The target, a bacterial DUF86 domain-containing protein: MLNKDYYLLLSIQETLKKIIKYSSDYLNAEDFYENDRDFDATMMNFIVLGEEVGKLSDEFKQRHDQINWEKIYGLRNIIAHHYFGINVDLIWQIVENDISKLNEQIKPLIQSK

The starting binder, a nanobody numbered sequentially along its chain: QVQLVESGGGLVQAGDSLRLSCAASGRYSSIRYMGWFRQAPGKERERVASIFWSFGFTDYADSVKGRFTISRDNAKRTLYLQMNTLKPEDTAVYYCAADSRYGEIYWGQGTQVTVSS

Predicted structure:
Amino acid sequence: MLNKDYYLLLSIQETLKKIIKYSSDYLNAEDFYENDRDFDATMMNFIVLGEEVGKLSDEFKQRHDQINWEKIYGLRNIIAHHYFGINVDLIWQIVENDISKLNEQIKPLIQSK
Amino acid sequence: QVQLVESGGGLVQAGDSLRLSCAASGRYSSIRYMGWFRQAPGKERERVASIFWSFGFTDYADSVKGRFTISRDNAKRTLYLQMNTLKPEDTAVYYCAADSRYGEIYWGQGTQVTVSS
């Protein structure tokens, strides 16, 4: 593992913890969307997450291809390029399902170093 | 309801600079995202630059990176596009757009930019 990739993983973990923190107090997508502060902070951290993932070496991503790195980077593009009319239900599904899964997948990669 | 009015277009030479302005009026406080789009004759409208209102993240189309800068003056309720090192392929009608948190998208009427070689 390159030193660059290790420090990116630490940053990714902190970004994921922020997303979980800002999104965890809501019962549904509508309630989450209506909180401007937490929703906007989550959108900002999705962009940061995708940028951090985009900086990981190709070799590292190929070695850990059980993680769908392109899906994570693709979310950044959706938010940055196609924010007009963004699908709130899709954002909520990602928060509920994908973010916690990625956080658990990252933990052993950081701990093994 | 938000109204957007662009200004600052014109005819310039390749290599020149131009600054576009977009004045926003009405209930603009609901805006989450703003941007500049352009449409050249016979082409589809394309995104040029965008800014998230609350946290200031900016993004640019590859064709304008390093040459164009999007910015905002909150006190004047104005969005800007500084266009440097203009090229003939930048010739288009430029539109200001805003997306509200209620899912409404607002467009200006556009301002023509023509860059001659």

The site on the target was mostly helical, with acidic residues (Glu34, Asp36, Asp40), nonpolar ones (Met43, Met44, Ile47) and a stretch from Ile79 to Val88 that ran out of a helix into a loop. All structures and outcomes here were computed, and no measured affinity backs them. The starting design could not be placed on the target with confidence. Each trial was compared with the baseline, the best design up to that point.

The first trial made A97K in CDR3, where Ala97 had no contacts that could be trusted. With this edit in the binder, binding was predicted to weaken. The variant still lacked a reliable placement, so there were no contacts to explain the drop.

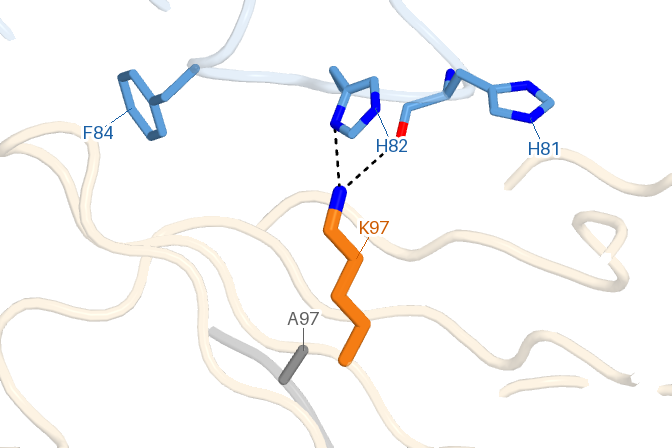
A97K near target His81, His82 and Phe84, with the old side chain gray, the new one orange and target residues blue. Only one of the repeated predictions is pictured each time, with dashes for its possible hydrogen bonds; the text follows the consensus of the predictions, so the two can differ.

Next came F55Y, adding a hydroxyl to a CDR2 ring whose partners were likewise unknown. The prediction was that F55Y weakened binding. The complex remained uncertain, leaving the cause open.

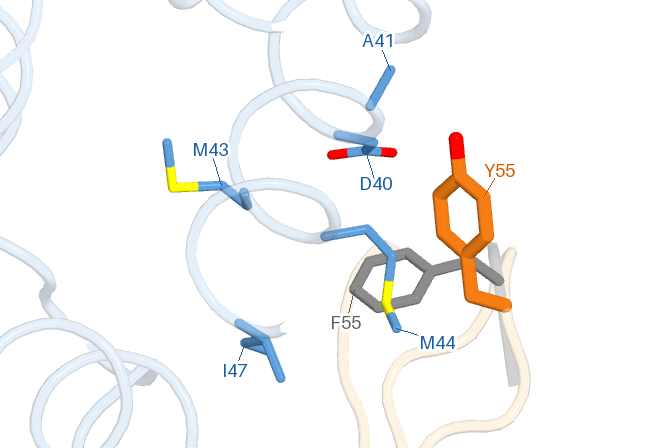
F55Y with target Asp40, Met43, Met44 and Ile47.

A98T put a small, branched, polar side chain in CDR3, in place of an alanine with no established contacts. The binder's modelled grip tightened greatly, and A98T entered the baseline. The nanobody now had a credible pose, although Thr98 only grazed target Phe84. So light a contact hardly explains the gain; threonine may instead have steadied the shape of CDR3.

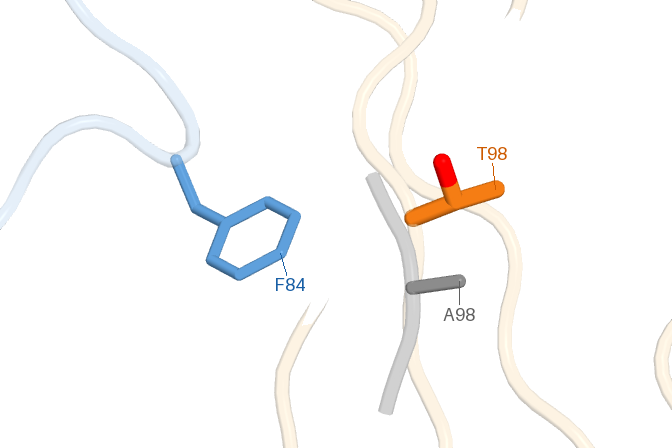
A98T beside target Phe84.

A97K was then tried on this baseline, in which Ala97 rested against target Phe84. The variant was predicted to be strongly affinity-lowering. The defined pose vanished, probably because a long, charged lysine could not fit where a methyl group had met an aromatic ring.

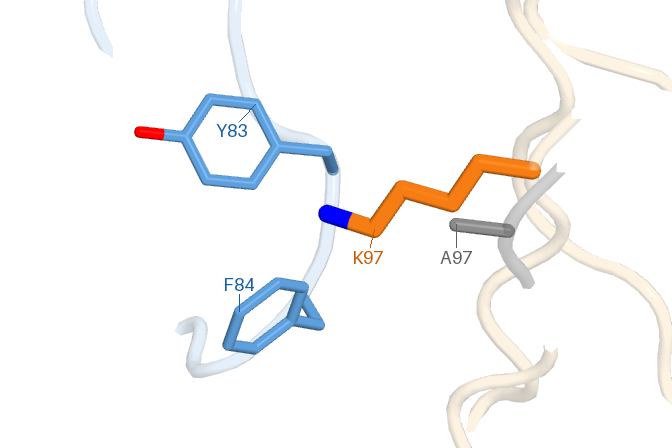
A97K with target Tyr83 and Phe84.

Y33K replaced the binder's Tyr33, a CDR1 ring lying against target Tyr83 and Phe84. The computed verdict was a worse binder. Lys33 kept Phe84 and hydrogen-bonded to the target backbone at Ile79, Ala80 and His82, while binder Asp59 gained contact with Ala80. However, both position 33 and binder Phe52 lost target Tyr83. The new polar bonds apparently could not make up for that aromatic packing.

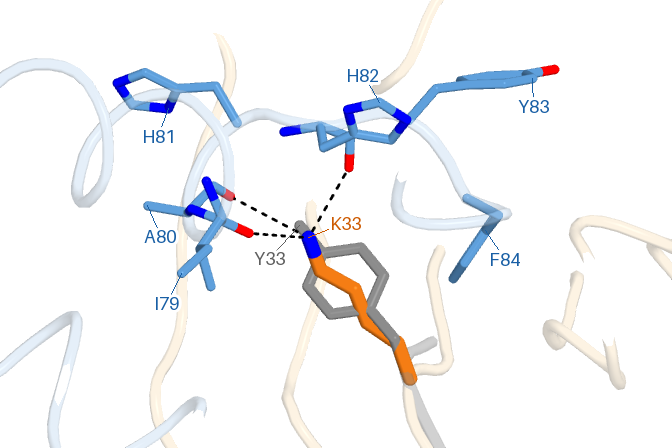
Y33K with target Ile79, Ala80, His82, Tyr83 and Phe84.

D59E lengthened CDR2's Asp59, which hydrogen-bonded to target His81. In predicted binding, the variant fell far short of the baseline, and no dependable pose survived. Since the charge was unchanged, the likely problem was reach: an extra methylene could have carried the carboxylate out of position.

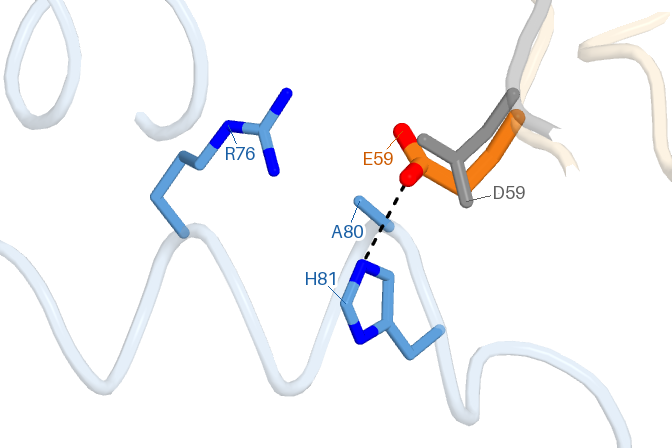
D59E with target Arg76, Ala80 and His81.

R101K exchanged one positive side chain for another in CDR3. Arg101 had lain against target Asp36 and formed a salt bridge with it, while its backbone hydrogen-bonded to target Tyr33. With lysine there, binding was expected to improve, and the edit was carried forward. Lys101 kept the backbone bond, leaned on that tyrosine and paired with target Glu34 instead. Binder Asp59 also came against Ala80. The slimmer lysine perhaps fitted better along the ring while still reaching an acid.

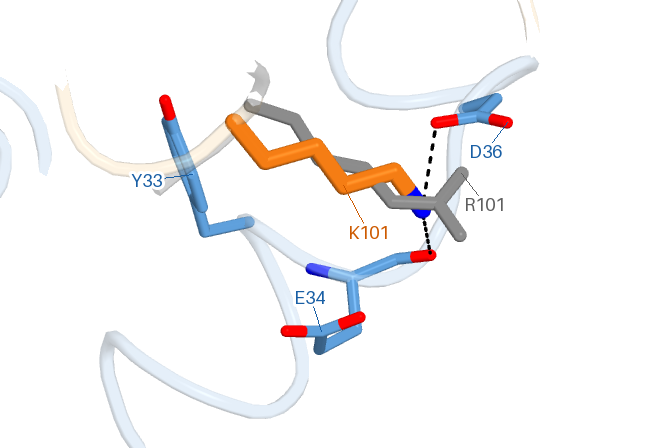
R101K with target Tyr33, Glu34 and Asp36.

F55W enlarged binder Phe55, which by now sat on target Asp40, Met43, Met44 and Ile47. The modelling suggested that it weakened binding. Trp55 kept the nonpolar partners but lost Asp40. Together with the earlier tyrosine, this hinted that a plain phenyl ring suited this largely greasy surface better than a larger ring bearing a polar group.

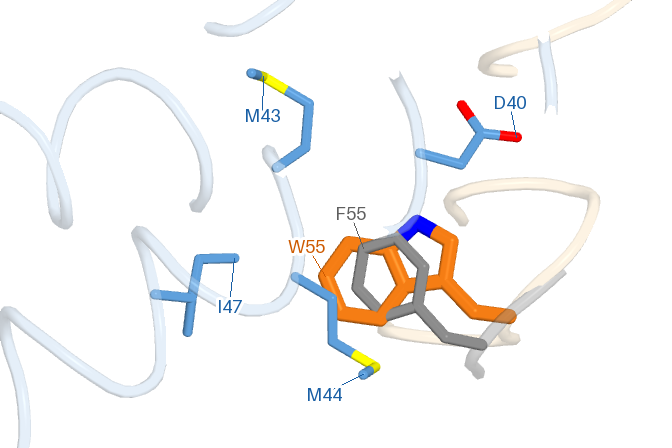
F55W with target Asp40, Met43, Met44 and Ile47.

A97K returned with Lys101 in place and Ala97 now only brushing target Phe84. The predicted grip loosened sharply, and the complex again became uncertain. Even a residue making little contact may need to stay small if there is no room around it.

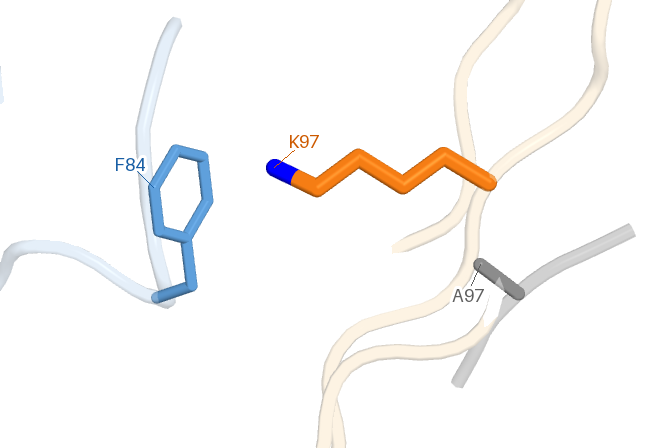
A97K beside target Phe84.

F57L substituted an aliphatic side chain for CDR2's Phe57, which covered target Ile47 and Ala80. This variant came out as affinity-lowering in the prediction. Leu57 lost both contacts and made a backbone hydrogen bond to target His82. Binder Arg32 reached Asp40, and binder Tyr33 met His82 and the Ile79 backbone, but it left Tyr83, while binder Phe52 left both Ile79 and Tyr83. The ring at 57 seemed to help seat its aromatic neighbours.

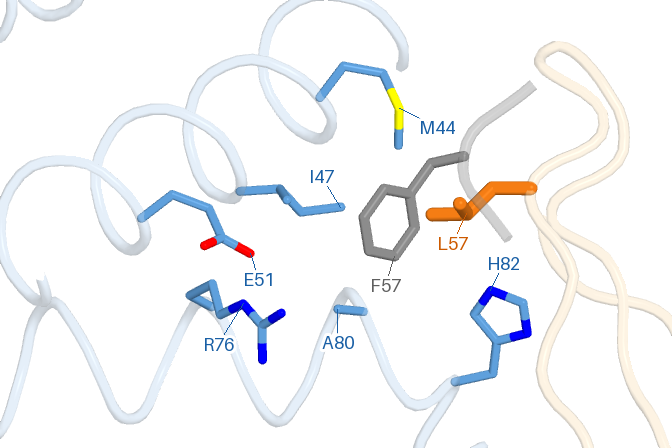
F57L with target Ile47, Ala80 and His82.

Y33W offered a bigger ring at binder position 33, where tyrosine met target Tyr83 and Phe84. The forecast was a much worse binder, and it could no longer be placed reliably. Taken with the lysine result, this suggested a space that rewarded an aromatic ring but could not take the bulk of tryptophan.

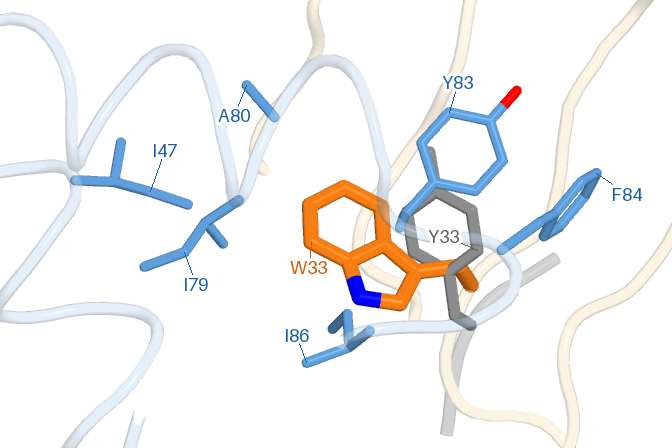
Y33W with target Ile79, Ala80, Tyr83 and Phe84.

F57Y added a hydroxyl to the binder ring resting on target Ile47 and Ala80. The variant outperformed the baseline in predicted binding and replaced it. Tyr57 kept both contacts, and binder Lys101 now lay against target Val88, their backbones joined by a hydrogen bond. Binder Arg32 traded its salt bridge with Asp36 for simple packing and left Phe39, while binder Phe55 left Ile47. No hydrogen bond appeared for the hydroxyl, so the benefit may have come from a small shift of the whole binder.

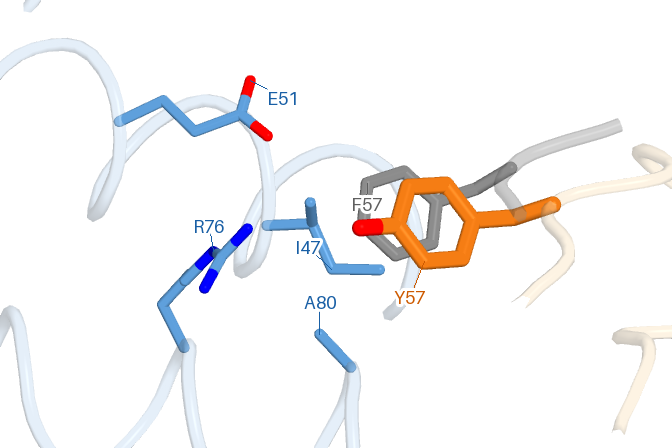
F57Y with target Ile47, Glu51, Arg76 and Ala80.

R32H changed CDR1's Arg32, which hydrogen-bonded to the backbone of target Tyr33 and pressed against that residue and Asp36. With histidine introduced, binding was predicted to stay about the same, and the baseline kept arginine. His32 preserved those interactions, added target Phe39 and Asp40, and hydrogen-bonded to the latter. Binder Ser30 bonded to Glu34, while binder Asp99 left Phe84 for contact with Tyr83 and a bond to target Tyr33. A richer set of contacts thus brought no clear advantage.

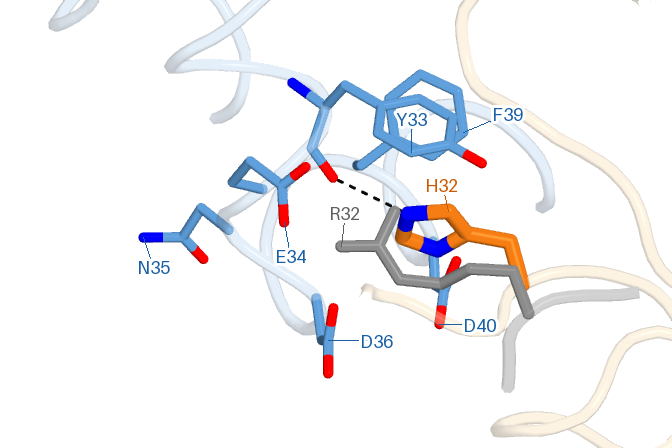
R32H with target Tyr33, Asp36, Phe39 and Asp40.

R32L put a purely nonpolar side chain at the same position, in place of the arginine engaging target Tyr33 and Asp36. The calculation indicated that it weakened binding severely, with no trustworthy pose left. Arginine and histidine can both donate side-chain hydrogen bonds and leucine cannot, which probably mattered in these acidic surroundings.

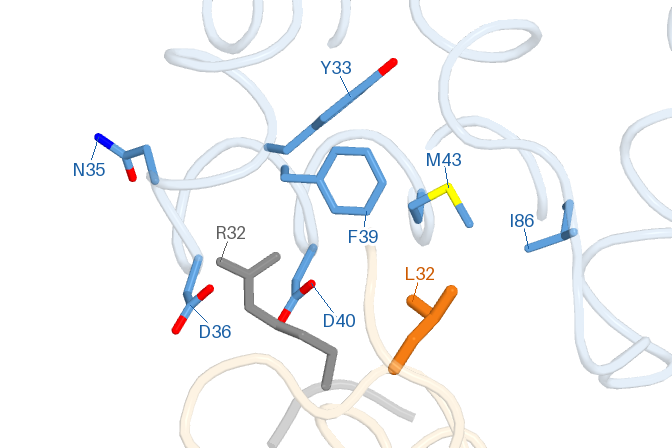
R32L with target Tyr33, Asp36, Phe39 and Asp40.

D59M removed the carboxylate of binder Asp59, which touched target Ala80 and His81 and hydrogen-bonded to the histidine. The modelled grip became much looser. Met59 retained only Ala80, and neither a restored salt bridge from binder Arg32 to Asp36 nor contact between binder Asp99 and Tyr83 compensated. Like glutamate, methionine was probably too long, and it also lacked a good partner group for His81.

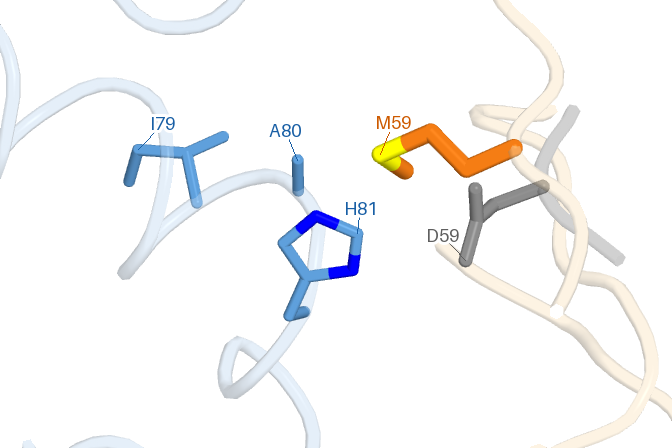
D59M with target Ile79, Ala80 and His81.

D59T placed a short, neutral, polar residue where aspartate had engaged target Ala80 and His81. It was predicted to be affinity-lowering, though less so than glutamate or methionine. Thr59 touched both residues but hydrogen-bonded to the Ala80 backbone, as did binder Tyr33. Framework Arg47 of the binder bonded to His81, and Arg32 regained its Asp36 salt bridge. Shortness seemed to limit the damage, but aspartate's own bond to His81 appeared hard to replace.

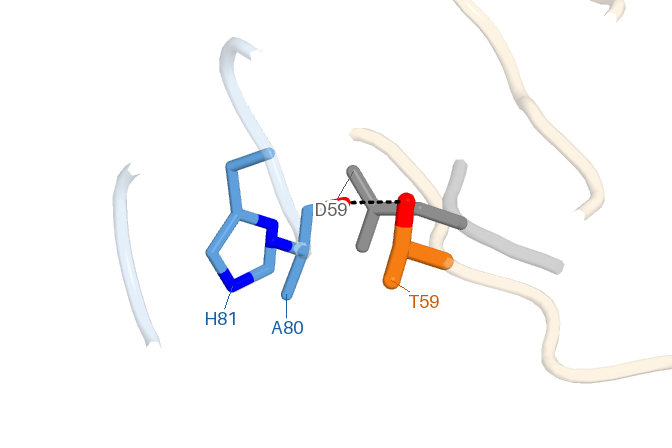
D59T with target Ala80 and His81.

Y102T shrank CDR3's Tyr102, which only skimmed target Glu30, Ile86 and Asn87. The predicted result was a worse binder. Thr102 held no lasting contact, and packing was lost between binder Phe52 and Met43 and between binder Ser54 and Asp40. Binder Arg32 swapped packing on Asp36 for a salt bridge and reached Phe39, while binder Arg47 touched His81. The peripheral tyrosine may have helped orient the nanobody.

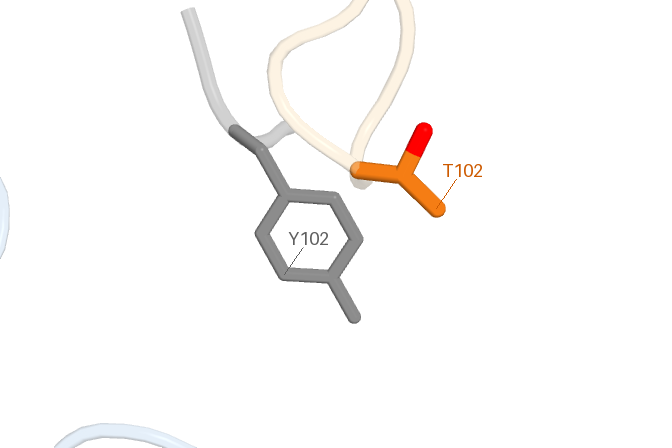
Y102T, with the old binder laid onto the new pose and no target residue close enough to draw.

The best design overall was A98T+R101K+F57Y. It was predicted to bind far better than the start, with a moderately confident interface.

Its sequence: QVQLVESGGGLVQAGDSLRLSCAASGRYSSIRYMGWFRQAPGKERERVASIFWSFGYTDYADSVKGRFTISRDNAKRTLYLQMNTLKPEDTAVYYCATDSKYGEIYWGQGTQVTVSS

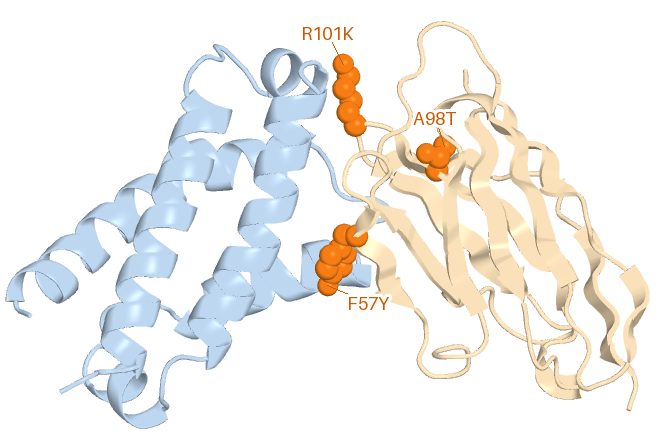
The final complex, with the target pale blue, the binder pale orange and the side chains at 57, 98 and 101 as orange spheres.

Against this target, the predictions favored closely fitted aromatic packing. Target Phe84 was surrounded by binder Tyr33, Phe37, Ala97, Asp99 and Ile105, and target Tyr83 by binder Tyr33 and Phe52. Here they preferred tyrosine at 33, a small residue at 97 and threonine at 98, the last probably acting indirectly. Across target Met43, Met44, Ile47 and Ala80, they favored CDR2's rings, with phenylalanine at 55 and tyrosine at 57.

The polar contacts were similarly particular. The favored binder offered a short aspartate at 59 for target His81, a hydrogen-bond donor such as arginine or histidine at 32, and lysine at 101 to pair with target Glu34 while lying along target Tyr33 and Val88. Binder Ser54, never varied, bonded to target Asp40.

The predictions argued against lysine at 97 or 33, tryptophan at 33 or 55, leucine at 32 or 57, longer side chains at 59, and trimming Tyr102. New hydrogen bonds did not rescue the variants that gave up packing on target Tyr83.